Engineer: This site mixes exposed aromatic and aliphatic side chains with several acidic ones, so a binder has to cover greasy surface without stranding the polar groups beside it. The target is a DUF982 domain-containing protein from Rhizobium, possibly just one domain of it, and the binder is an antibody Fv.

Target: MQWWKQPVIIKTNRLGERMVIESTEGATDFLLSHWPQNSSGYAFTAAKVVLLEAFDGKRQWPDARQALIAALNEANIAFSEG

Starting design: VH: QVQLQQSGPGLVKPSGTLSLTCAVSGASLSNSAYQSWVRQSPGRGLEWIGGIFFRVFTTYSPSLKSRVTMSVDQPKNQFSLHLTSVTAADTAVYYCARFDGRTVYWGQGTLVTVSS VL: DIQLTQSPSSLSVSVGDRVTITCRASQAIDYNLAWYQQKPGKAPKLLLYAADKLGSGVPSRFSGSGSGTDFTLTISSLQPEDFATYYCQHEHGPIFFGGGTKVEIK

This is the structural model for those sequences.
Amino acid sequence: MQWWKQPVIIKTNRLGERMVIESTEGATDFLLSHWPQNSSGYAFTAAKVVLLEAFDGKRQWPDARQALIAALNEANIAFSEG
Amino acid sequence: QVQLQQSGPGLVKPSGTLSLTCAVSGASLSNSAYQSWVRQSPGRGLEWIGGIFFRVFTTYSPSLKSRVTMSVDQPKNQFSLHLTSVTAADTAVYYCARFDGRTVYWGQGTLVTVSS
Amino acid sequence: DIQLTQSPSSLSVSVGDRVTITCRASQAIDYNLAWYQQKPGKAPKLLLYAADKLGSGVPSRFSGSGSGTDFTLTISSLQPEDFATYYCQHEHGPIFFGGGTKVEIK
Repeated sequence: MQWWKQPVIIKTNRLGERMVIESTEGATDFLLSHWPQNSSGYAFTAAKVVLLEAFDGKRQWPDARQALIAALNEANIAFSEG
Repeated sequence: QVQLQQSGPGLVKPSGTLSLTCAVSGASLSNSAYQSWVRQSPGRGLEWIGGIFFRVFTTYSPSLKSRVTMSVDQPKNQFSLHLTSVTAADTAVYYCARFDGRTVYWGQGTLVTVSS
Repeated sequence: DIQLTQSPSSLSVSVGDRVTITCRASQAIDYNLAWYQQKPGKAPKLLLYAADKLGSGVPSRFSGSGSGTDFTLTISSLQPEDFATYYCQHEHGPIFFGGGTKVEIK
């Protein structure tokens, strides 16, 4: 796991539920398996590239975290920064 | 409980293709996990081969990238490894693994021998 | 590629001994270093992750520390079940393992 020193806490549409993203692997899983339909754009596509580059060692966790945040903002998904 | 059961031939001819399958029980491959393959030989120790998220997002060891592919059979809840153009250097015990947050689940291991 | 060099390659110890194993990275890495325990004929088991965090069900006699290029695994009081081979592993990009340290009974 590429652990993040600062997580991203995603607020789901269910009452009181949240998902804590604390690794590049966790971010990848959320983006591929939990992303809402019809909420993908440029930032979503860019985030997939940045995550792949992080697994290749071309980028580090702060870049991956920022790319996830950009995709969340594009999709209007509520989150907080821990 | 999550269990990983490996299958595949233990003998492969040089220049052939090594093919292994890992069947997952107690968890769905479509749900939030990174599946990978690791091998171990007496001369090189543990070596990560690659991993796959769901069915589409793959990561591969730089040294094996040109010869390795991985895939998921979602109806069977199985994931597979294919390593082409094998030589004696590919003889090892192969393990499948599932990374689920802070927990790692392992298959039982399969000795694959590359010999004529 | 960032290589991991473990030392020693093996050691002979007695139950109750304090055991320290080192892992050195060829370049500075972040804290994303893990330690695995492996017994003969078994798959590896995660002991520590993120340099110093215990894996699930791992006894508190195991601890980790390290910064930059130098990392250590410590077993404060060796138990009979701790005779095994220990591997470090990083994920500063692709995954790499150290060469292992075999801990044997004296």

Where does the antibody sit?

Analyst: All the structures and outcomes here are model predictions, and none comes from an experiment. Numbering is sequential along each chain; H: and L: mark the antibody's heavy and light chains, and unprefixed residues are the target's. The light chain gathers around the N-terminal stretch from Met1 to Lys5 and reaches Trp61. H:Phe53 and H:Phe57 lie against a helical surface that includes Thr28 and Phe55, while H:Arg102 forms a salt bridge with Glu22.

Engineer: How does H:S30G + L:D30Q rank against the starting design?

Analyst: Below it in predicted binding. In the start, H:Ser30 in CDR-H1 only grazes Ser33, and L:Asp30 in CDR-L1 hydrogen-bonds to Trp61. The variant has no reliable pose. The longer, neutral glutamine may suit that bond less well, or glycine may loosen its loop.

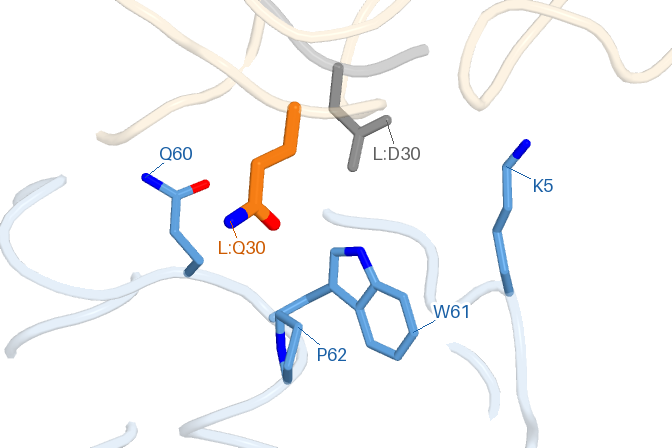
L:D30Q near target Lys5, Gln60 and Trp61, with the old side chain in gray, the new one in orange and target residues in blue. Throughout, dashed lines are the polar contacts of just the one model drawn; the text counts only contacts that most of the models share.

Engineer: Would ordering H:F57E + L:D30A give me a better binder?

Analyst: No, a worse one is expected. H:Phe57 in CDR-H2 rests on Thr28, Leu32, Leu51, Leu52 and Phe55, a largely nonpolar patch where a carboxylate would probably be costly to bury. Alanine also cannot keep the side-chain bond to Trp61. No convincing pose emerges, and the starting design remains the current lead.

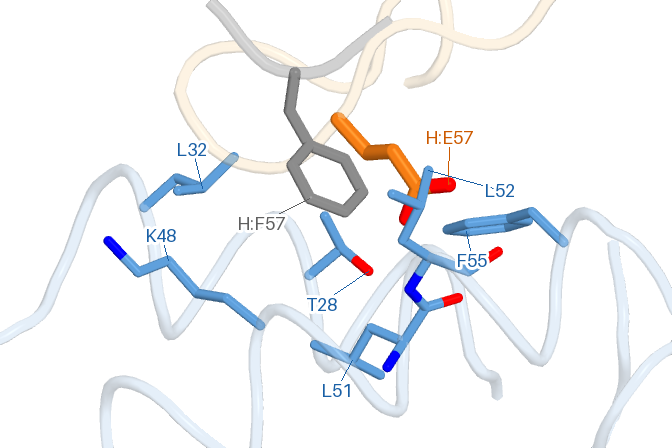
H:F57E laid onto the earlier design's pose, near target Thr28, Leu32, Leu52 and Phe55.

Engineer: Does H:Y34W hurt or help?

Analyst: It helps predicted binding and becomes the current lead. H:Tyr34 in CDR-H1 has no lasting contact with the target, whereas tryptophan hydrogen-bonds to Glu25 and packs against Glu25 and Phe55. Indole offers an NH donor on a broad ring, which plausibly suits an acid beside an aromatic. The gain comes even though H:Phe57 loses touch with Thr28, Leu32 and Leu51.

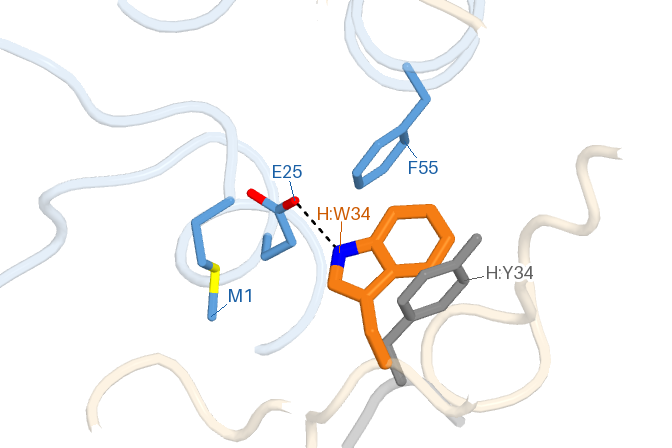
H:Y34W with the old binder laid onto the new pose, near target Met1, Glu25 and Phe55.

Engineer: Suppose H:F53T + H:G101V goes in. Is binding predicted to drop?

Analyst: Yes, it is. H:Phe53 in CDR-H2 covers Glu25, Thr28 and Phe55, while the small threonine holds no steady contact. In CDR-H3, valine packs on Met1 and Trp3, which glycine only brushes. H:Phe54 picks up Thr28 and Leu32, but H:Ser32, H:Val56 and H:Phe99 lose contacts. The new packing apparently does not make up for what goes.

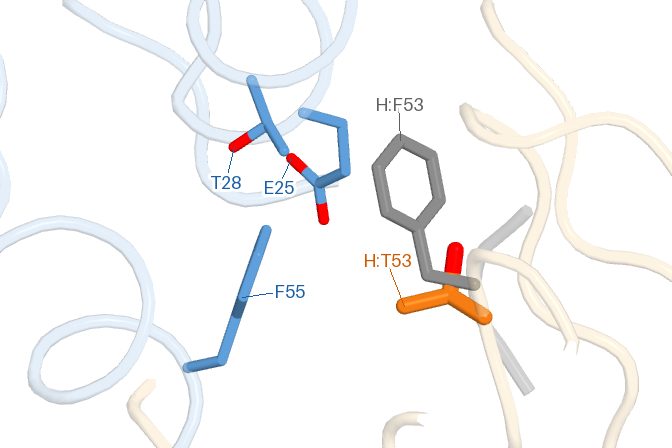
H:F53T near target Glu25, Thr28 and Phe55.

Engineer: Where does H:W34I + L:N32I stand against the current lead?

Analyst: Far below it in the predictions, with no dependable pose. Isoleucine can reproduce neither the bond from H:Trp34 to Glu25 nor the one from L:Asn32, in CDR-L1, to the Trp3 backbone. Losing polar anchors on both chains is a likely cause.

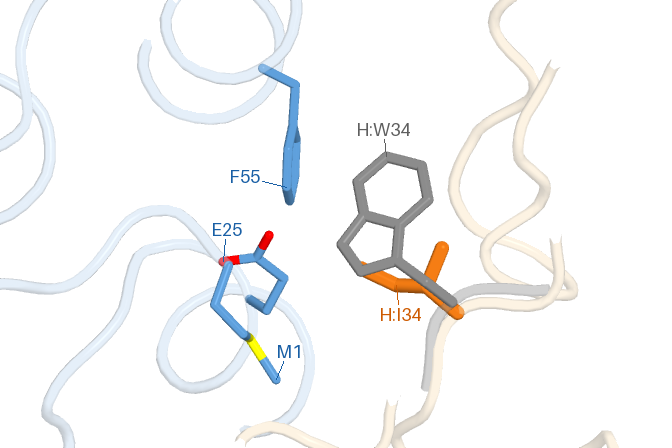
H:W34I laid onto the earlier design's pose, near target Met1, Glu25 and Phe55.

Engineer: Would L:N32S + L:E91I be a better binder to order?

Analyst: No, it is predicted to be much worse. L:Asn32 packs on Gln2 as well as bonding to Trp3, and serine may be too short for that. L:Glu91 in CDR-L3 sits near the like-charged Glu25, but it also packs on Met1 and bonds to its backbone. Isoleucine removes the repulsion along with the polar side chain, and the model cannot place this variant with confidence.

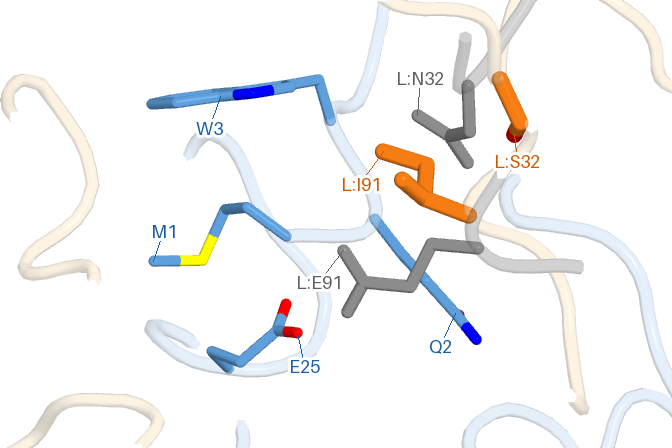
L:E91I and L:N32S near target Met1, Gln2, Trp3 and Glu25.

Engineer: Is H:S32G + H:F53M a help or a hindrance?

Analyst: A hindrance to modelled binding. In CDR-H1, glycine trades serine's packing on Asp29 for a backbone hydrogen bond to it. Methionine keeps Thr28 and Phe55 but misses Glu25. H:Phe54 takes over Leu32 from H:Val56, and H:Phe99 leaves Met1. A flexible chain may fill the H:53 site less well than a flat ring, though the glycine could contribute too.

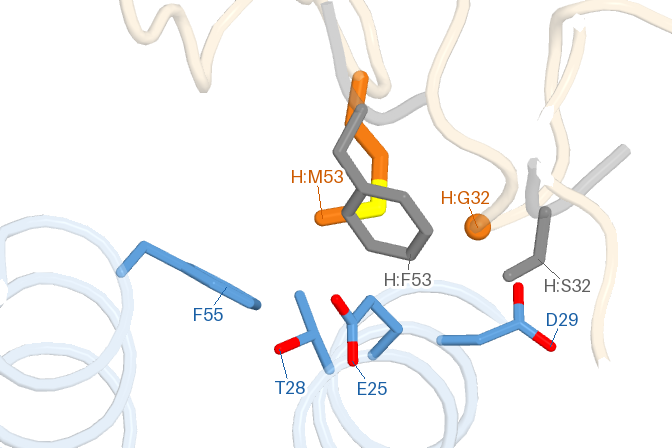
H:F53M and H:S32G near target Glu25, Thr28, Asp29 and Phe55.

Engineer: With L:Y31L + L:Y49S, should I expect binding to fall?

Analyst: Yes, a steep fall is predicted. L:Tyr31 in CDR-L1 packs on Trp3, Lys5 and Trp61, and hydrogen-bonds to Trp61 and the backbone of Trp3 and Lys5. The framework residue L:Tyr49 also leans on Trp3. Removing both rings presumably leaves that tryptophan poorly covered, and no trustworthy pose remains.

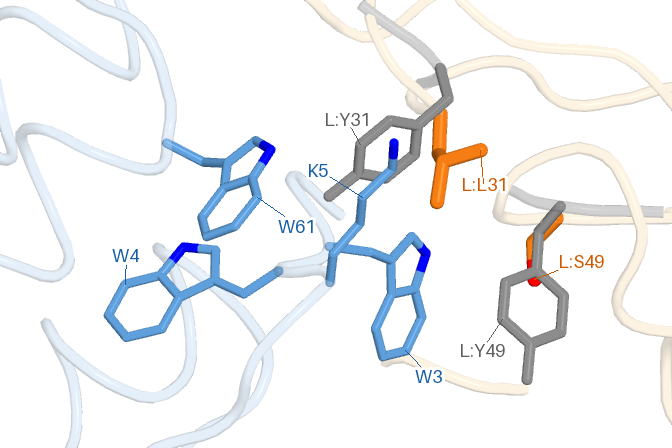
L:Y31L and L:Y49S near target Trp3, Trp4, Lys5 and Trp61.

Engineer: How does H:F53V + L:Y31E compare with the current lead?

Analyst: Its predicted binding ranks far lower. Valine has much less surface than H:Phe53 to lay over Thr28 and Phe55. Glutamate could in principle pair with Lys5, but it puts a charge where a ring lies against tryptophans. The pose is too uncertain to show new contacts.

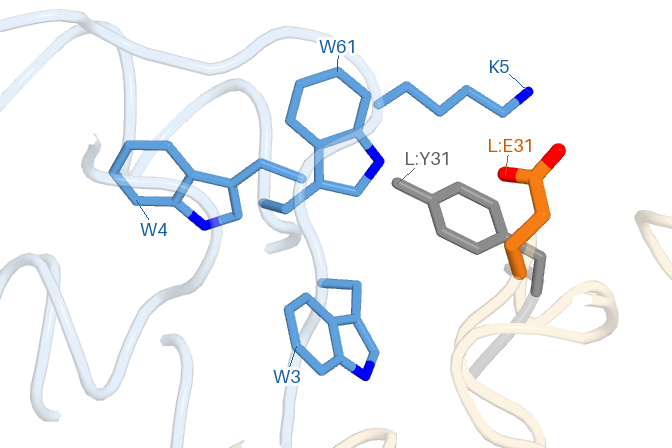
L:Y31E near target Trp3, Trp4, Lys5 and Trp61.

Engineer: If I order H:G101D + L:Y31W, do I get a better binder?

Analyst: No, a roughly equivalent one by prediction, so the current lead stays. L:Trp31 packs on Trp3, Trp4 and Lys5, giving up tyrosine's hydrogen bonds and its contact with Trp61. H:Asp101 packs on Met1 as H:Phe99 loses it, and H:Phe54 gains Leu32. This suggests the tyrosine's bonds are dispensable if a ring remains, although the two mutations could be offsetting each other.

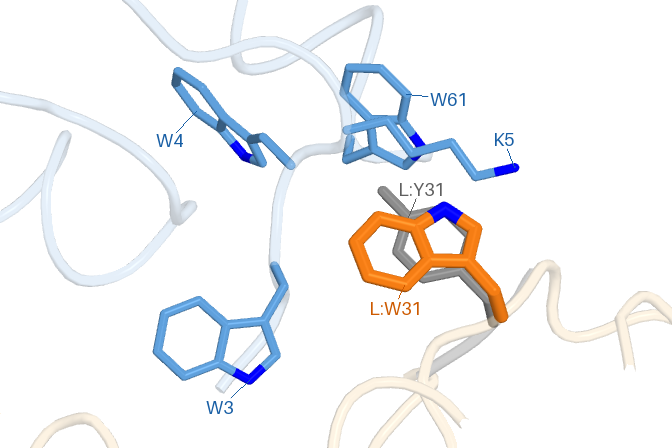
L:Y31W near target Trp3, Trp4, Lys5 and Trp61.

Engineer: Does L:Y31L + L:N32V help or hurt?

Analyst: It hurts computed binding badly, leaving no credible pose. The pair removes both the ring against Trp3 and Lys5 and the amide that bonds to the Trp3 backbone. Hydrophobicity alone seems insufficient along this stretch.

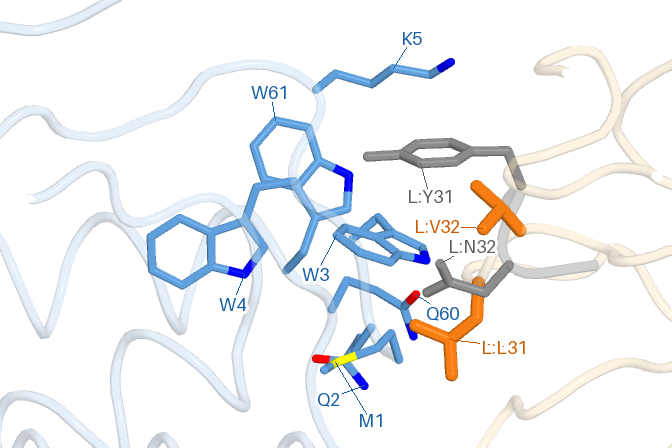
L:Y31L and L:N32V laid onto the earlier design's pose, near target Gln2, Trp3, Lys5 and Trp61.

Engineer: Assume just L:N32Y is introduced. Does predicted binding drop?

Analyst: Yes, and here the drop belongs to a single position. Asparagine fits against Gln2 while bonding to the Trp3 backbone. Tyrosine can form hydrogen bonds too, but its hydroxyl sits at the far end of a bulky ring, probably the wrong geometry. The model settles on no firm pose.

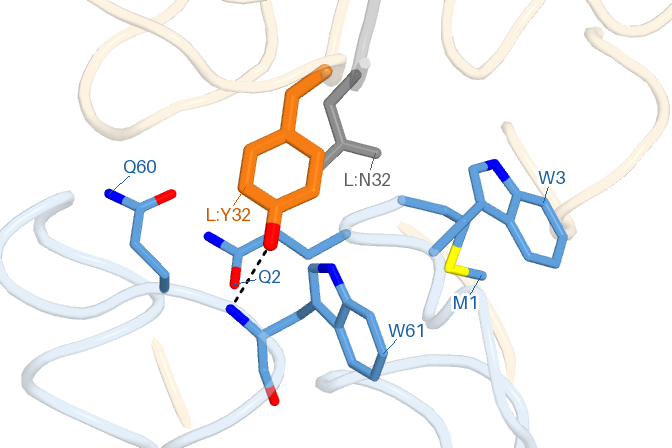
L:N32Y near target Met1, Gln2, Trp3 and Trp61.

Engineer: Where would you rank H:F99L + L:Y31F?

Analyst: Above the current lead in predicted binding, so both mutations carry forward. Leucine at H:99 in CDR-H3 packs on Met1, as phenylalanine does. L:Phe31 forfeits tyrosine's hydrogen bonds but keeps Trp3, Lys5 and Trp61 and adds Trp4. A plain ring may nestle better among these tryptophans, though the credit cannot be divided between the mutations.

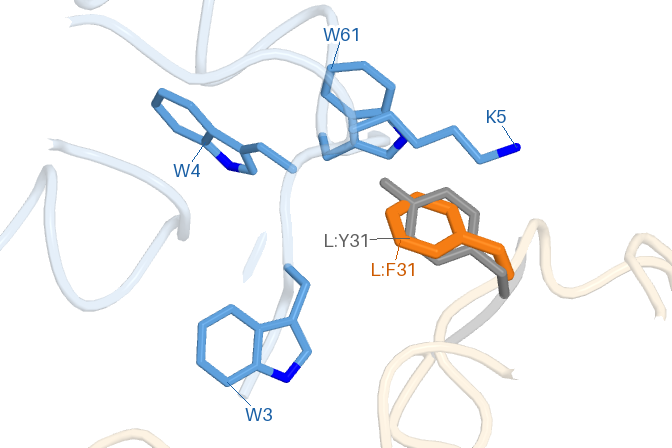
L:Y31F near target Trp3, Trp4, Lys5 and Trp61.

Engineer: Would ordering H:F57L + L:F31Y improve on that?

Analyst: No, a far worse binder is expected. H:Phe57 now packs on Phe55 and Asp56, and leucine keeps only Phe55. L:Tyr31 regains its hydrogen bonds but loses Trp4, and L:Asn32 stops packing on Trp3. Restored bonds evidently do not guarantee a gain, but these modest contact changes don't fully explain so large a loss.

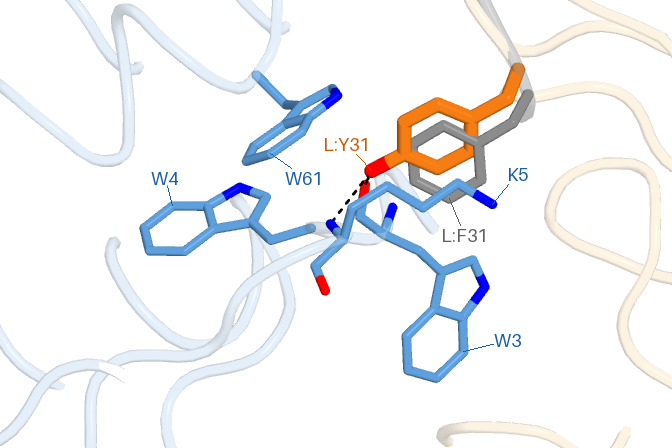
L:F31Y near target Trp3, Trp4, Lys5 and Trp61.

Engineer: And does H:T59K + L:N32Q hurt or help?

Analyst: It helps, by prediction, and takes over as the current lead. H:Thr59 in CDR-H2 has no steady contact in the previous lead, and lysine only skims Phe55, Asp56 and Gly57. Glutamine preserves asparagine's packing on Gln2 and Trp3 and its bond to the Trp3 backbone. L:Glu91 shifts away from Glu25 and stops packing on Met1, now bonding to it backbone to backbone and also to Trp3. H:Val56 gains Phe55. Eased charge repulsion might contribute, but neither mutation is tested alone.

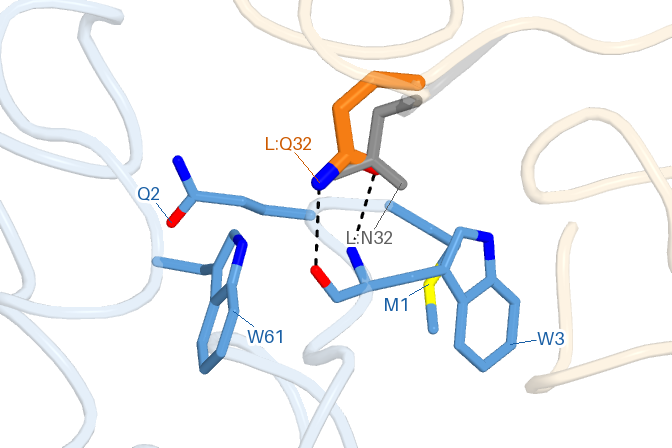
L:N32Q near target Met1, Gln2, Trp3 and Trp61.

Engineer: Which design is best overall?

Analyst: That last one, carrying H:Y34W + H:T59K + H:F99L + L:Y31F + L:N32Q. Its predicted binding is far better than the start's, with moderate confidence in the interface.

Final design: VH: QVQLQQSGPGLVKPSGTLSLTCAVSGASLSNSAWQSWVRQSPGRGLEWIGGIFFRVFTKYSPSLKSRVTMSVDQPKNQFSLHLTSVTAADTAVYYCARLDGRTVYWGQGTLVTVSS VL: DIQLTQSPSSLSVSVGDRVTITCRASQAIDFQLAWYQQKPGKAPKLLLYAADKLGSGVPSRFSGSGSGTDFTLTISSLQPEDFATYYCQHEHGPIFFGGGTKVEIK

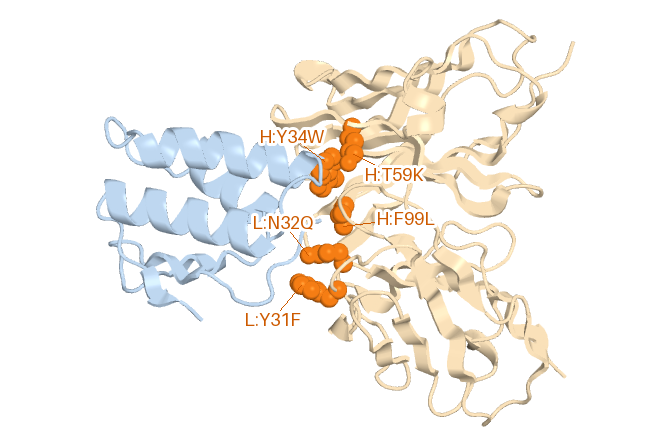
The whole final complex, with the target in pale blue, the binder in pale orange and side chains that differ from the start as orange spheres.

Engineer: So what does this target want from a binder?

Analyst: The predictions favor aromatic cover with well-placed polar groups. On the helical side, that means tryptophan at H:34, bonding to Glu25 and packing on Phe55, the only gain traced to a single mutation. Phenylalanines at H:53 and H:57 complete the cover over Phe55.

At the N-terminus, they favor a ring at L:31, with phenylalanine in the best design, and an amide at L:32 for the Trp3 backbone. Around these, the best design keeps L:Tyr49 on Trp3, H:Leu99 on Met1, L:Asp30 bonded to Trp61, L:Glu91 bonded to Met1 and Trp3, and H:Arg102 paired with Glu22.

They disfavor swapping the rings at H:34, H:53, H:57 or L:31 for smaller or acidic side chains, and replacing the L:32 amide with aliphatic, very short or aromatic ones. Most of that evidence comes from paired mutations, so it is firmer as a pattern than for any one position.